Target, the gamma subunit of the oxygenase component of a bacterial alkene monooxygenase system: MSLFPIVGRFVGDFVPHLVAVDTSDTIDQIAEKVAVHTVGRRLPPDPTATGYEVLLDGETLDGGATLEAIMTKREMLPLQWFDVRFKK

Starting design, a 93-residue minibinder: SKRTLLAFIRILIRYLAEAYEDFGGDPRLLKLYREAKRLERDVEKAKDVEPYEEDFLDIARRLLDFLEKNAKNDPQREIMIQVRKLLIFFQAQ

Here is the predicted structure of the unmutated complex.
């Protein structure tokens, strides 16, 4: 487990956020770490949402997968871009 | 590595563009933006990118200094926070 820097952009926010995550974090945990910078600030909470959805290169990631598990399957450089949105 | 340094430069360019817009087209930010774009081109062409790391740090620190002196609202402070994080992440690698 180790710190890994990502770029997280919550859909609807103009500012991409640099977020330090742990390689042992699940995708759902990463989504929360990105969302705290936007939800309740530039965007309101969505009462109809069931959670967050995380996209990497346009592909929806499994919320239960860990970052390190994804990293074993593909090359991932520091500042990897993730999009985060409300899950409906 | 070259790809890693380019990733840092490209997000810096993104923050410069956002700051330029938020500060009404301030010419000091335009100058920094043009410097960052030139650095991007130089690094893309270079064999050894290590010498360009100080150029990246110089531009990022000058942007941070501008933001620390001039940010007045939440969007401007958010950009400042991201530039501060960018420097921390770069120096920790």
């Amino acid at each position: 487990m180790s710190l890994f820097p990502i770029v997280g952009r919550f859909v609807g926010d103009f500012v991409p956020h640099l977020v330090a995550v742990d390689t042992s974090d699940t995708i759902d945990q990463i989504a929360e770490k990105v969302a705290v910078h936007t939800v309740g600030r530039r965007l309101p909470p969505d009462p109809t949402a069931t959670g967050y959805e995380v996209l990497l290169d346009g592909e929806t990631l499994d919320g239960g997968a860990t970052l390190e598990a994804i990293m074993t399957k593909r090359e991932m450089l520091p500042l990897q871009w993730f999009d985060v949105r409300f899950k409906k | 590595s070259k790809r890693t340094l380019l990733a840092f430069i490209r997000i810096l360019i993104r923050y410069l563009a956002e700051a330029y817009e938020d500060f009404g087209g301030d010419p000091r930010l335009l100058k920094l933006y043009r410097e960052a774009k030139r650095l991007e081109r130089d690094v893309e062409k270079a064999k050894d990118v290590e010498p360009y790391e100080e150029d990246f740090l110089d531009i990022a620190r000058r942007l941070l200094d501008f933001l620390e002196k001039n940010a007045k609202n939440d969007p401007q402070r958010e950009i400042m926070i991201q530039v501060r994080k960018l420097l921390i992440f770069f120096q920790a690698q």

The site is built around a target strand running from H17 to A20. Nearby lie the target's nonpolar F14, V15, P16, L77, P78, L79 and W81, and its charged R41, R42 and E75. The binder meets this surface with helices 1 and 4. All structures and binding outcomes described here are computed predictions, and none comes from an assay.

Each candidate is made from and compared with the working design, the best so far. Residues belong to the binder unless marked as the target's.

## Candidate 1: position 87

The swap is L to I at position 87, a helix 4 residue with no steady target contact. Our model estimates that binding is essentially unchanged. I87 also stays off the target, which probably explains the tolerance. The starting design remains the working design.

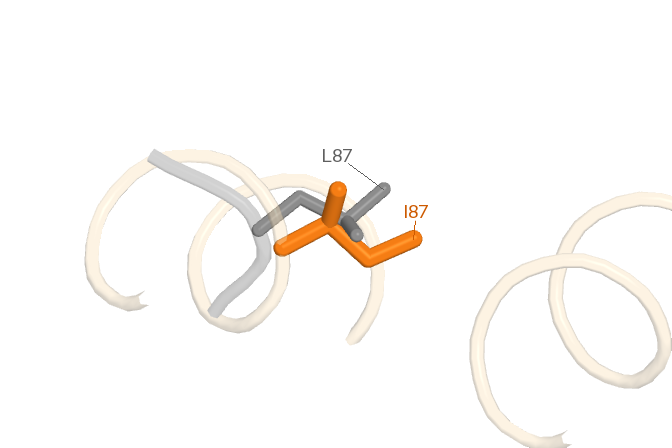
L to I at position 87, with the old side chain gray and the new orange; target residues, blue in the close-ups, are too distant to appear here. These views use one predicted model apiece and draw its polar contacts as dashes; the text goes by what most predictions agree on, which may be fewer bonds.

## Candidate 2: positions 7 and 15

Helix 1 takes A to W at position 7 and Y to W at position 15. A7 grazes target P78 and L79, while Y15 rests on target P16 and hydrogen-bonds to its backbone. The variant is predicted to bind less tightly than the working design. It finds no reliable placement on the target. The bulky rings may not fit, but neither can be blamed individually.

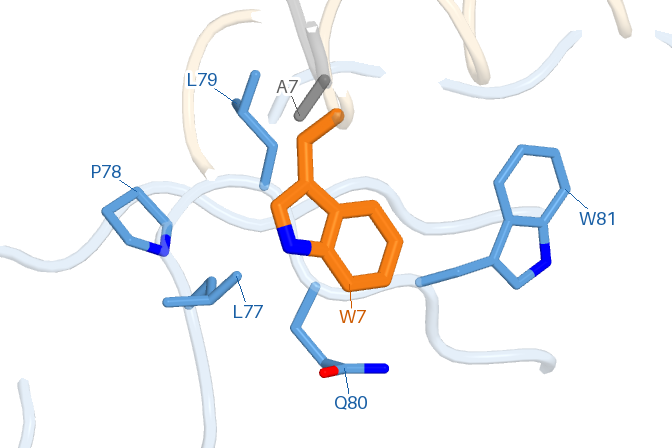
A to W at position 7, beside target L77 through W81.

## Candidate 3: positions 3 and 85

The swaps are R to A at position 3 and K to W at position 85. R3, in helix 1, forms a salt bridge with target E75 and touches target L77. K85, in helix 4, lies against target L18 and hydrogen-bonds to its backbone. The modelled grip loosens. No trustworthy complex emerges, perhaps because both helices give up a polar anchor at once.

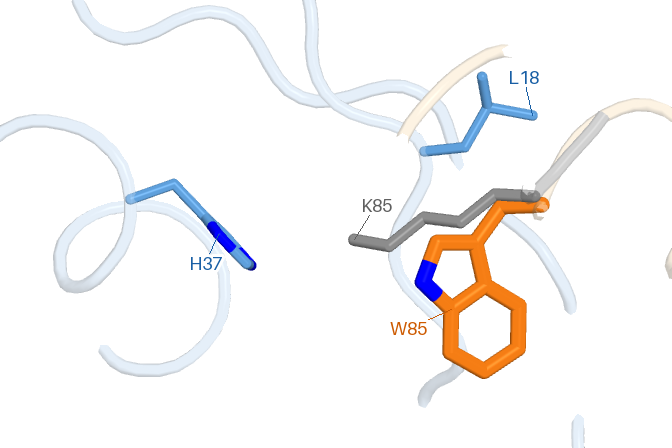
K to W at position 85, with target L18 and H37.

## Candidate 4: positions 82 and 85

Helix 4 takes Q to L at position 82 and K to Y at position 85. Both original residues hydrogen-bond to the backbone of target L18, and Q82 also touches target H17. The computed verdict is an impaired binder. Its position on the target is uncertain. Leucine's side chain cannot hydrogen-bond, so weaker anchoring to the strand is one possible cause.

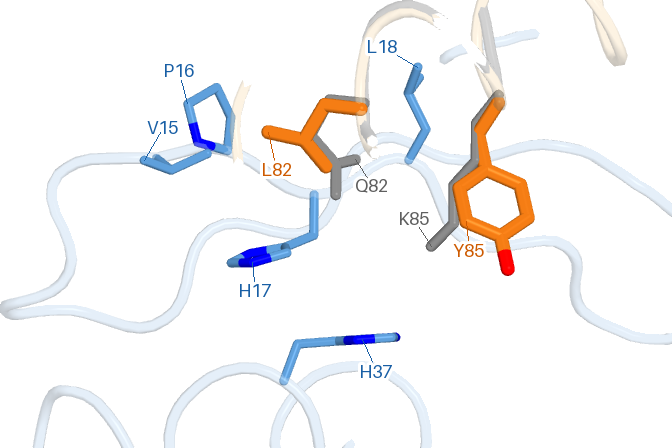
Q to L at position 82 and K to Y at position 85, laid onto the earlier design's pose beside target V15 through L18 and H37.

## Candidate 5: position 18

The swap is E to L at position 18 of helix 1, where glutamate only brushes target F14, V15 and P16. Computationally, this candidate binds far more favorably than the working design. The leucine settles on target V15, I79 gains contact with target F14, and R14 no longer sits near the like-charged target R9. A nonpolar side chain probably suits this loop better than a carboxylate, which is costly to strip of water. The swap is carried forward.

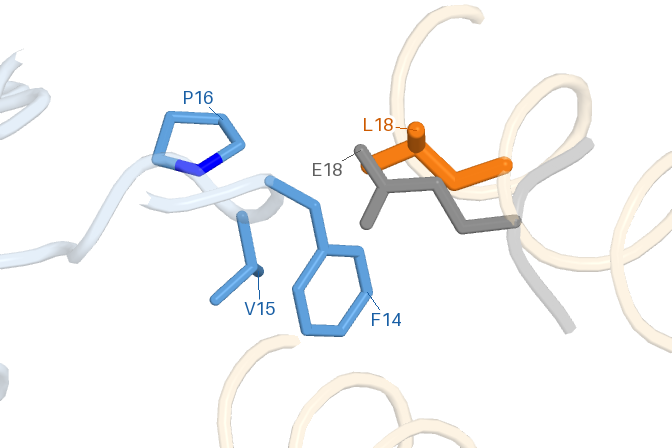
E to L at position 18, with target F14, V15 and P16.

## Candidate 6: position 11

Helix 1 takes I to M at position 11. The isoleucine makes only glancing contact with target V7, P16, L18, L79 and W81. There is reason to expect stronger binding. M11 packs against target V7, P16, L79 and W81, suggesting that its longer, flexible chain reaches surfaces that isoleucine cannot. The swap joins the working design.

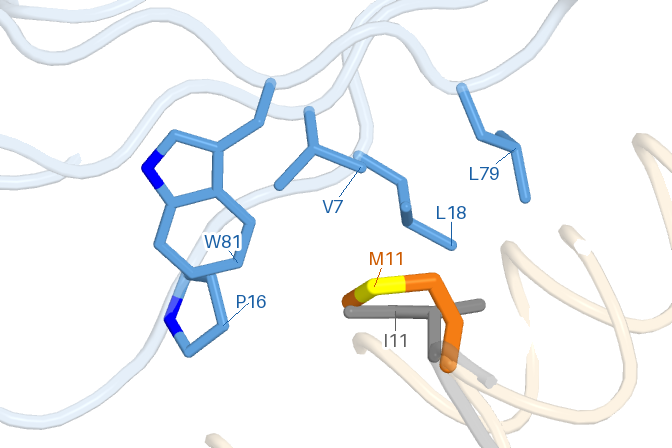
I to M at position 11, among target V7, P16, L18, L79 and W81.

## Candidate 7: position 79

The swap is I to L at position 79, where helix 4 leans on target F14. Our model estimates that this diminishes binding. The leucine merely skims target V15, and contacts shift elsewhere: D74 gains a salt bridge to target R41, while E78 loses one to target R42. These mixed changes offer no single explanation. I79 stays.

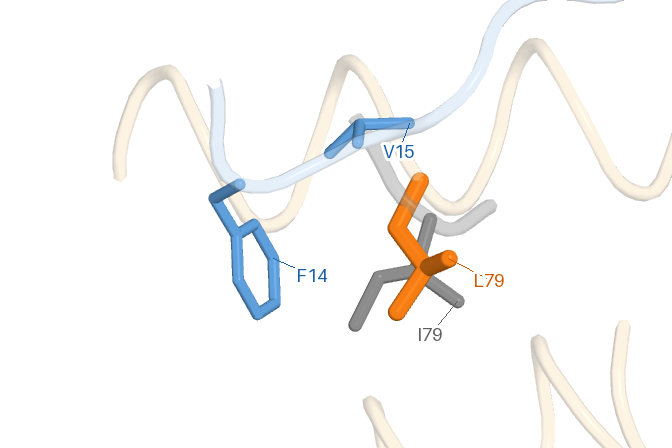
I to L at position 79, with target F14 and V15.

## Candidate 8: position 8

Helix 1 takes F to R at position 8, whose ring lies on target L79. The variant is expected to bind far less tightly than the working design. R8 hardly reaches that leucine, M11 loses target P16 and L79, and T4 loses target P78. Replacing the ring with a charge appears to unsettle the surrounding nonpolar cluster. F8 stays.

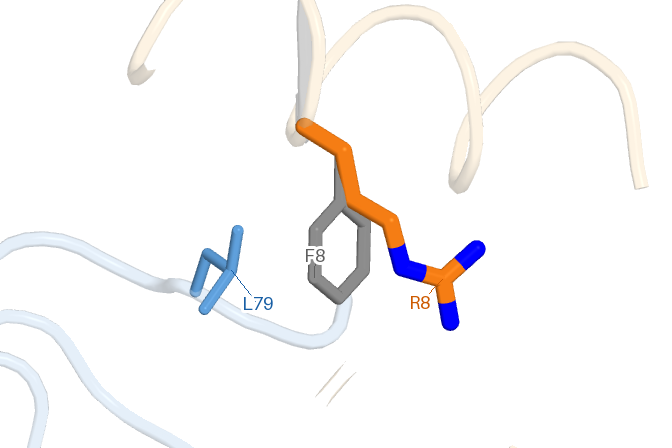
F to R at position 8, with target L79.

## Candidate 9: positions 15 and 78

The swaps are Y to K at position 15 and E to Q at position 78. Y15 touches target P16 and L18 and hydrogen-bonds to the proline's backbone. E78, in helix 4, hydrogen-bonds to target H17 and forms a salt bridge with target R42. The predicted grip loosens sharply, and no dependable binding arrangement appears. Losing the tyrosine ring may matter, though the swaps cannot be separated.

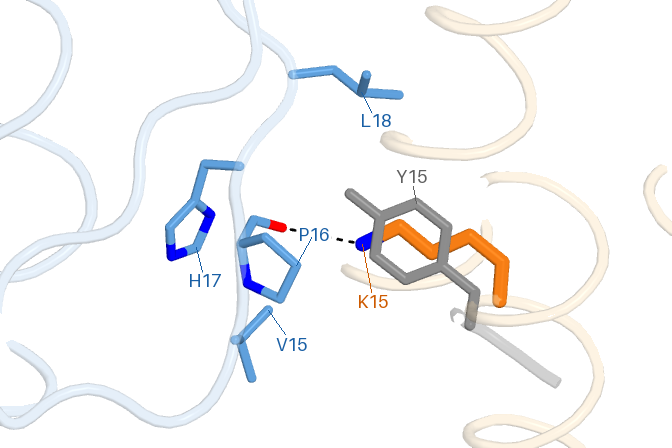
Y to K at position 15, beside target V15 through L18.

## Candidate 10: positions 78 and 86

Here E to Q at position 78 accompanies L to V at position 86. E78 engages target H17 and R42, and L86 touches target L18. The modelled verdict is a poorer binder. Q78 still touches target R42 but lacks the salt bridge and hydrogen bond, while V86 keeps its partner. Lost polar contacts or valine's shorter reach could be responsible.

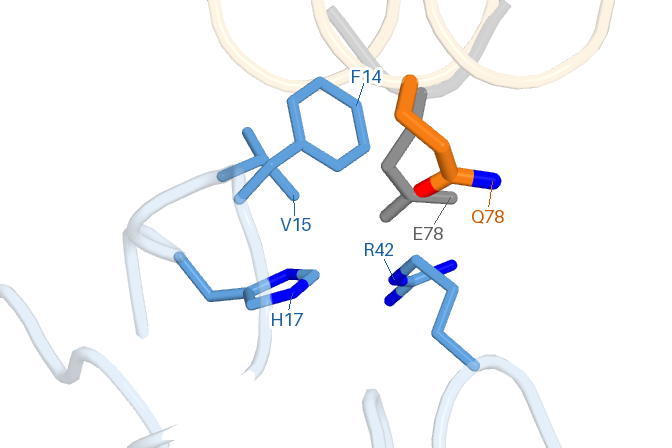
E to Q at position 78, with target F14, V15, H17 and R42.

## Candidate 11: position 85

The swap is K to S at position 85, where lysine packs against target L18 and hydrogen-bonds to its backbone. Computationally, binding compares unfavorably with the working design. S85 keeps the contact without the hydrogen bond, and Y15 also parts from target L18. A small polar side chain may cover this leucine poorly. K85 stays.

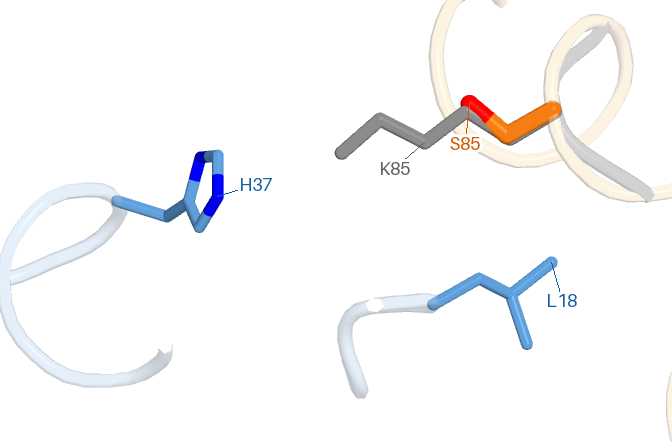
K to S at position 85, with target L18 and H37.

## Candidate 12: positions 4 and 75

Helix 1 takes T to V at position 4, and helix 4 takes P to D at position 75. T4 touches target P78, and P75 touches target F14. The calculations give reason to expect stronger binding. Both contacts persist, and D75 forms a salt bridge with target R42 as E78 loses its own. Binder L18 shifts from target V15 to target F14, which I79 releases. Nonpolar packing by valine or the new charge pair could explain the gain. Both swaps are carried forward.

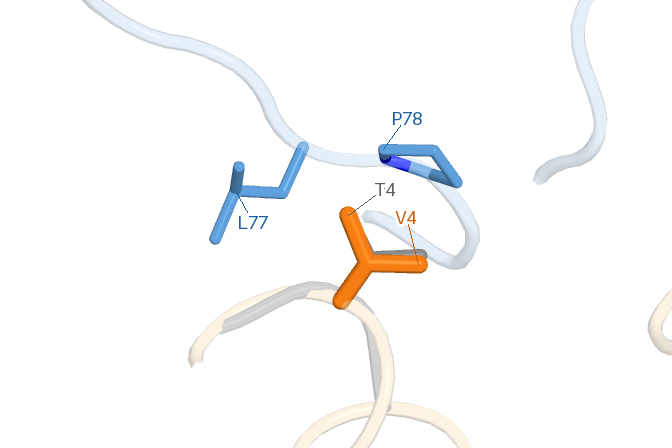
T to V at position 4, with target L77 and P78.

## Candidate 13: positions 75 and 85

The swaps are D to E at position 75 and K to V at position 85. D75 engages target F14 and R42, and K85 holds target L18. Our model estimates no appreciable change in binding. Binder E75 keeps target F14, while the bridge to target R42 returns to E78. V85 touches target L18 without a hydrogen bond, hinting that nonpolar coverage can suffice there. Neither swap is kept.

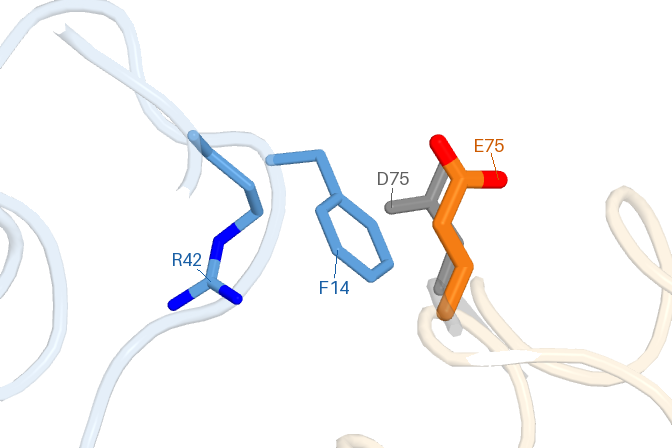
D to E at position 75, with target F14 and R42.

## Candidate 14: position 82

The swap is Q to N at position 82, where glutamine touches target H17 and hydrogen-bonds to the backbone of target L18. The variant is predicted to bind about as well as the working design. N82 preserves both interactions, so the shorter amide apparently reaches far enough. Q82 stays.

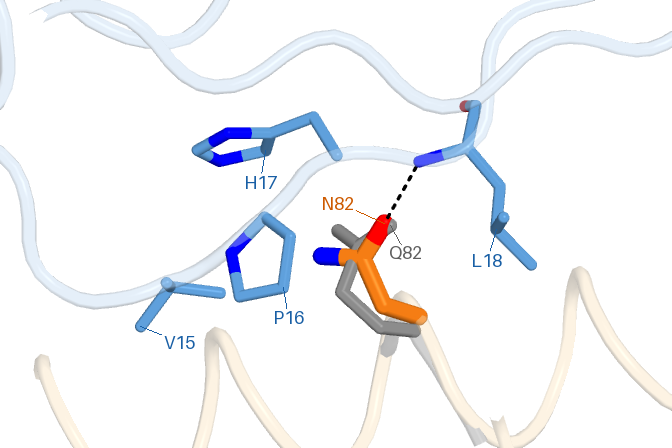
Q to N at position 82, beside target V15 through L18.

## Candidate 15: positions 78 and 82

Now E to V at position 78 joins Q to N at position 82. E78 touches target V15 and R42, hydrogen-bonds to target H17 and pairs with target R41, while Q82 engages target H17 and L18. The computed grip neither tightens nor loosens. V78 retains only the packing, and N82 keeps the backbone bond. Since N82 alone is neutral, the charge at 78 seems dispensable here, perhaps because D75 supplies an acid nearby. The working design stands.

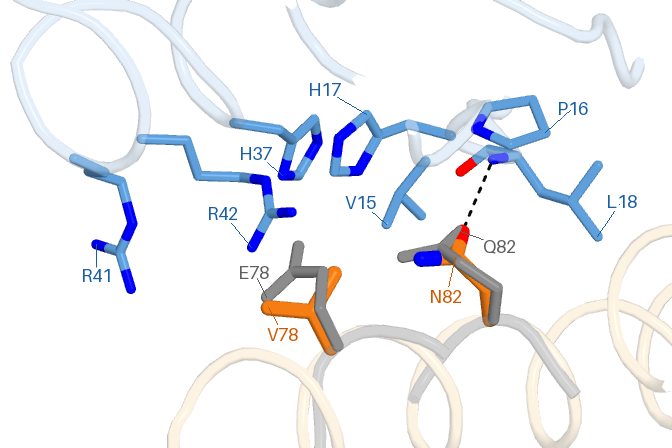
E to V at position 78 and Q to N at position 82, with target residues including V15, H17, L18, R41 and R42.

## Candidate 16: positions 14 and 78

The swaps are R to K at position 14 and E to Y at position 78. R14, in helix 1, rests on target W81, and E78 meets target V15, H17, R41 and R42. The predicted verdict is an impaired binder. K14 keeps its contact, while Y78 lies against target H17 and R42 without glutamate's polar bonds. Given valine's tolerance, ring bulk is a plausible cause, although K14 may contribute.

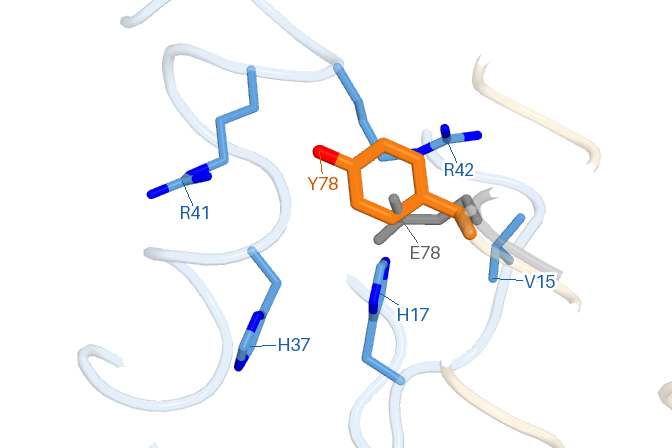
E to Y at position 78, with target V15, H17, H37, R41 and R42.

## Candidate 17: positions 18 and 89

This candidate combines L to R at position 18 with F to W at position 89. Binder L18 touches target F14 and P16, and F89, in helix 4, covers target P5, L18, V19 and A20. Computationally, it binds less favorably than the working design. R18 hydrogen-bonds to the backbone of target F14, and W89 adds target L79. These gains do not explain the decline, which might reflect a charge returning to the nonpolar loop.

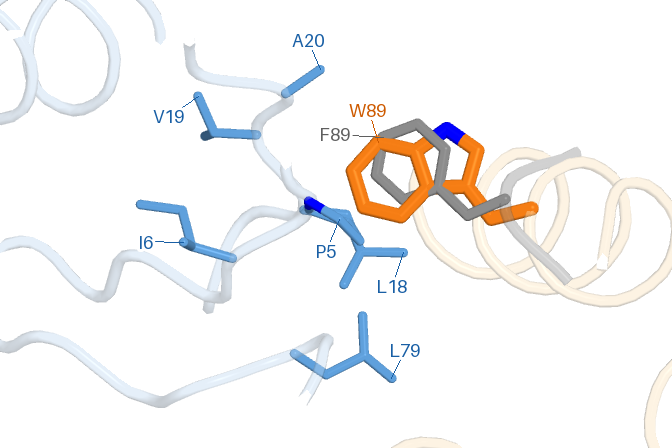
F to W at position 89, with target P5, I6, L18, V19, A20 and L79.

## Candidate 18: positions 8 and 78

The swaps are F to M at position 8 and E to F at position 78. F8 touches target L79, and E78 meets target V15, H17, R41 and R42. There is reason to expect much weaker binding. M8 keeps its partner, F78 packs without polar bonds, M11 loses target L79 and W81, and R14 approaches the like-charged target R9. Disturbed packing around M11 may be the cause, but either swap could produce it.

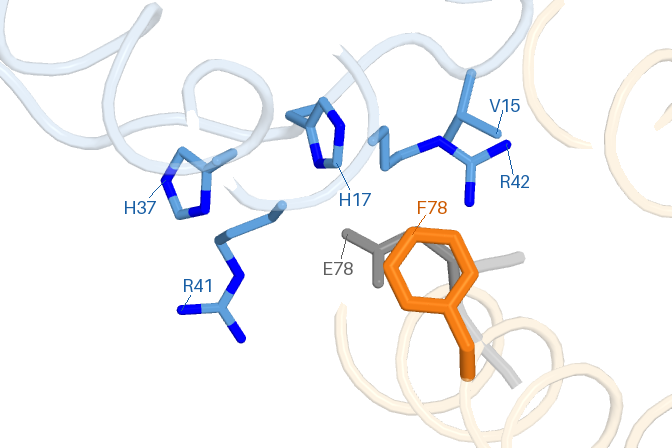
E to F at position 78, with target V15, H17, H37, R41 and R42.

## Candidate 19: position 14

The swap is R to W at position 14, where arginine lies against target W81. Our model estimates that binding stays about the same. W14 keeps that contact and adds target P16, without evident benefit. R14 stays.

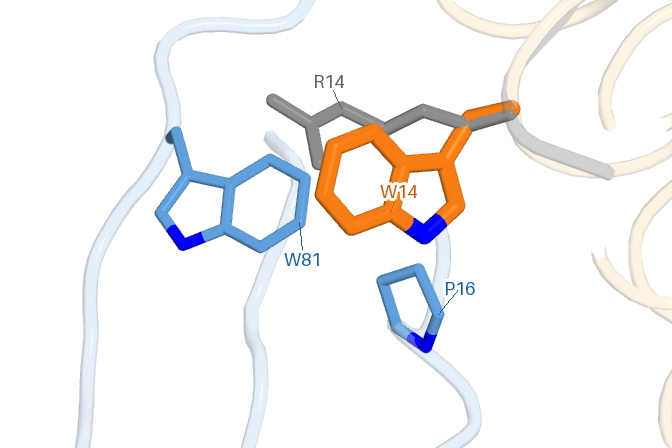
R to W at position 14, with target P16 and W81.

## The resulting design

The best design is candidate 12, predicted to bind far better than the start. It carries T to V at position 4, I to M at position 11, E to L at position 18 and P to D at position 75.

Its sequence: SKRVLLAFIRMLIRYLALAYEDFGGDPRLLKLYREAKRLERDVEKAKDVEPYEEDFLDIARRLLDFLEKNAKNDDQREIMIQVRKLLIFFQAQ

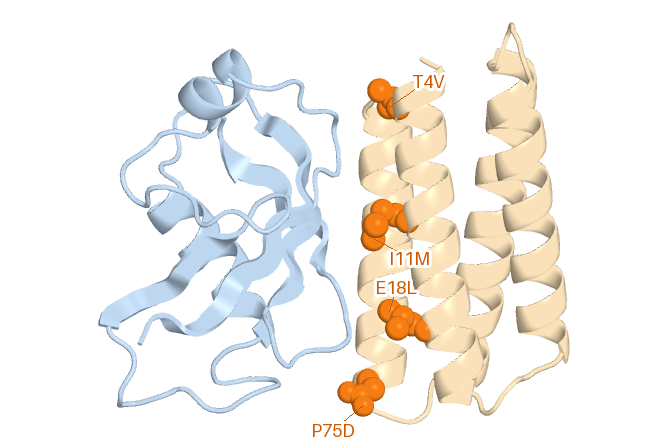
The whole final complex, with the target pale blue, the binder pale orange and the side chains that differ from the start as orange spheres.

## What the target wants

On helix 1, the predictions favor a nonpolar face. The clearest preferences are leucine at 18 against the target's F14 to P16 loop, flexible methionine at 11, and phenylalanine at 8 on target L79. Tyrosine at 15, valine at 4 and arginine at 3 are supported only by paired swaps. Position 14 accepts arginine or tryptophan.

On helix 4, they favor isoleucine at 79, an amide at 82 to meet the target backbone, and lysine or possibly valine at 85 to cover target L18. L86 and F89 extend the nonpolar contact. An acid near target R41 and R42 appears useful, though with D75 present, position 78 also accepts valine.

The predictions argue against arginine at 8, glutamate at 18, leucine at 79 and serine at 85, and more tentatively against arginine at 18 and aromatic rings at 7, 78 or 85. A larger side chain that touches more of the target does not necessarily improve predicted binding.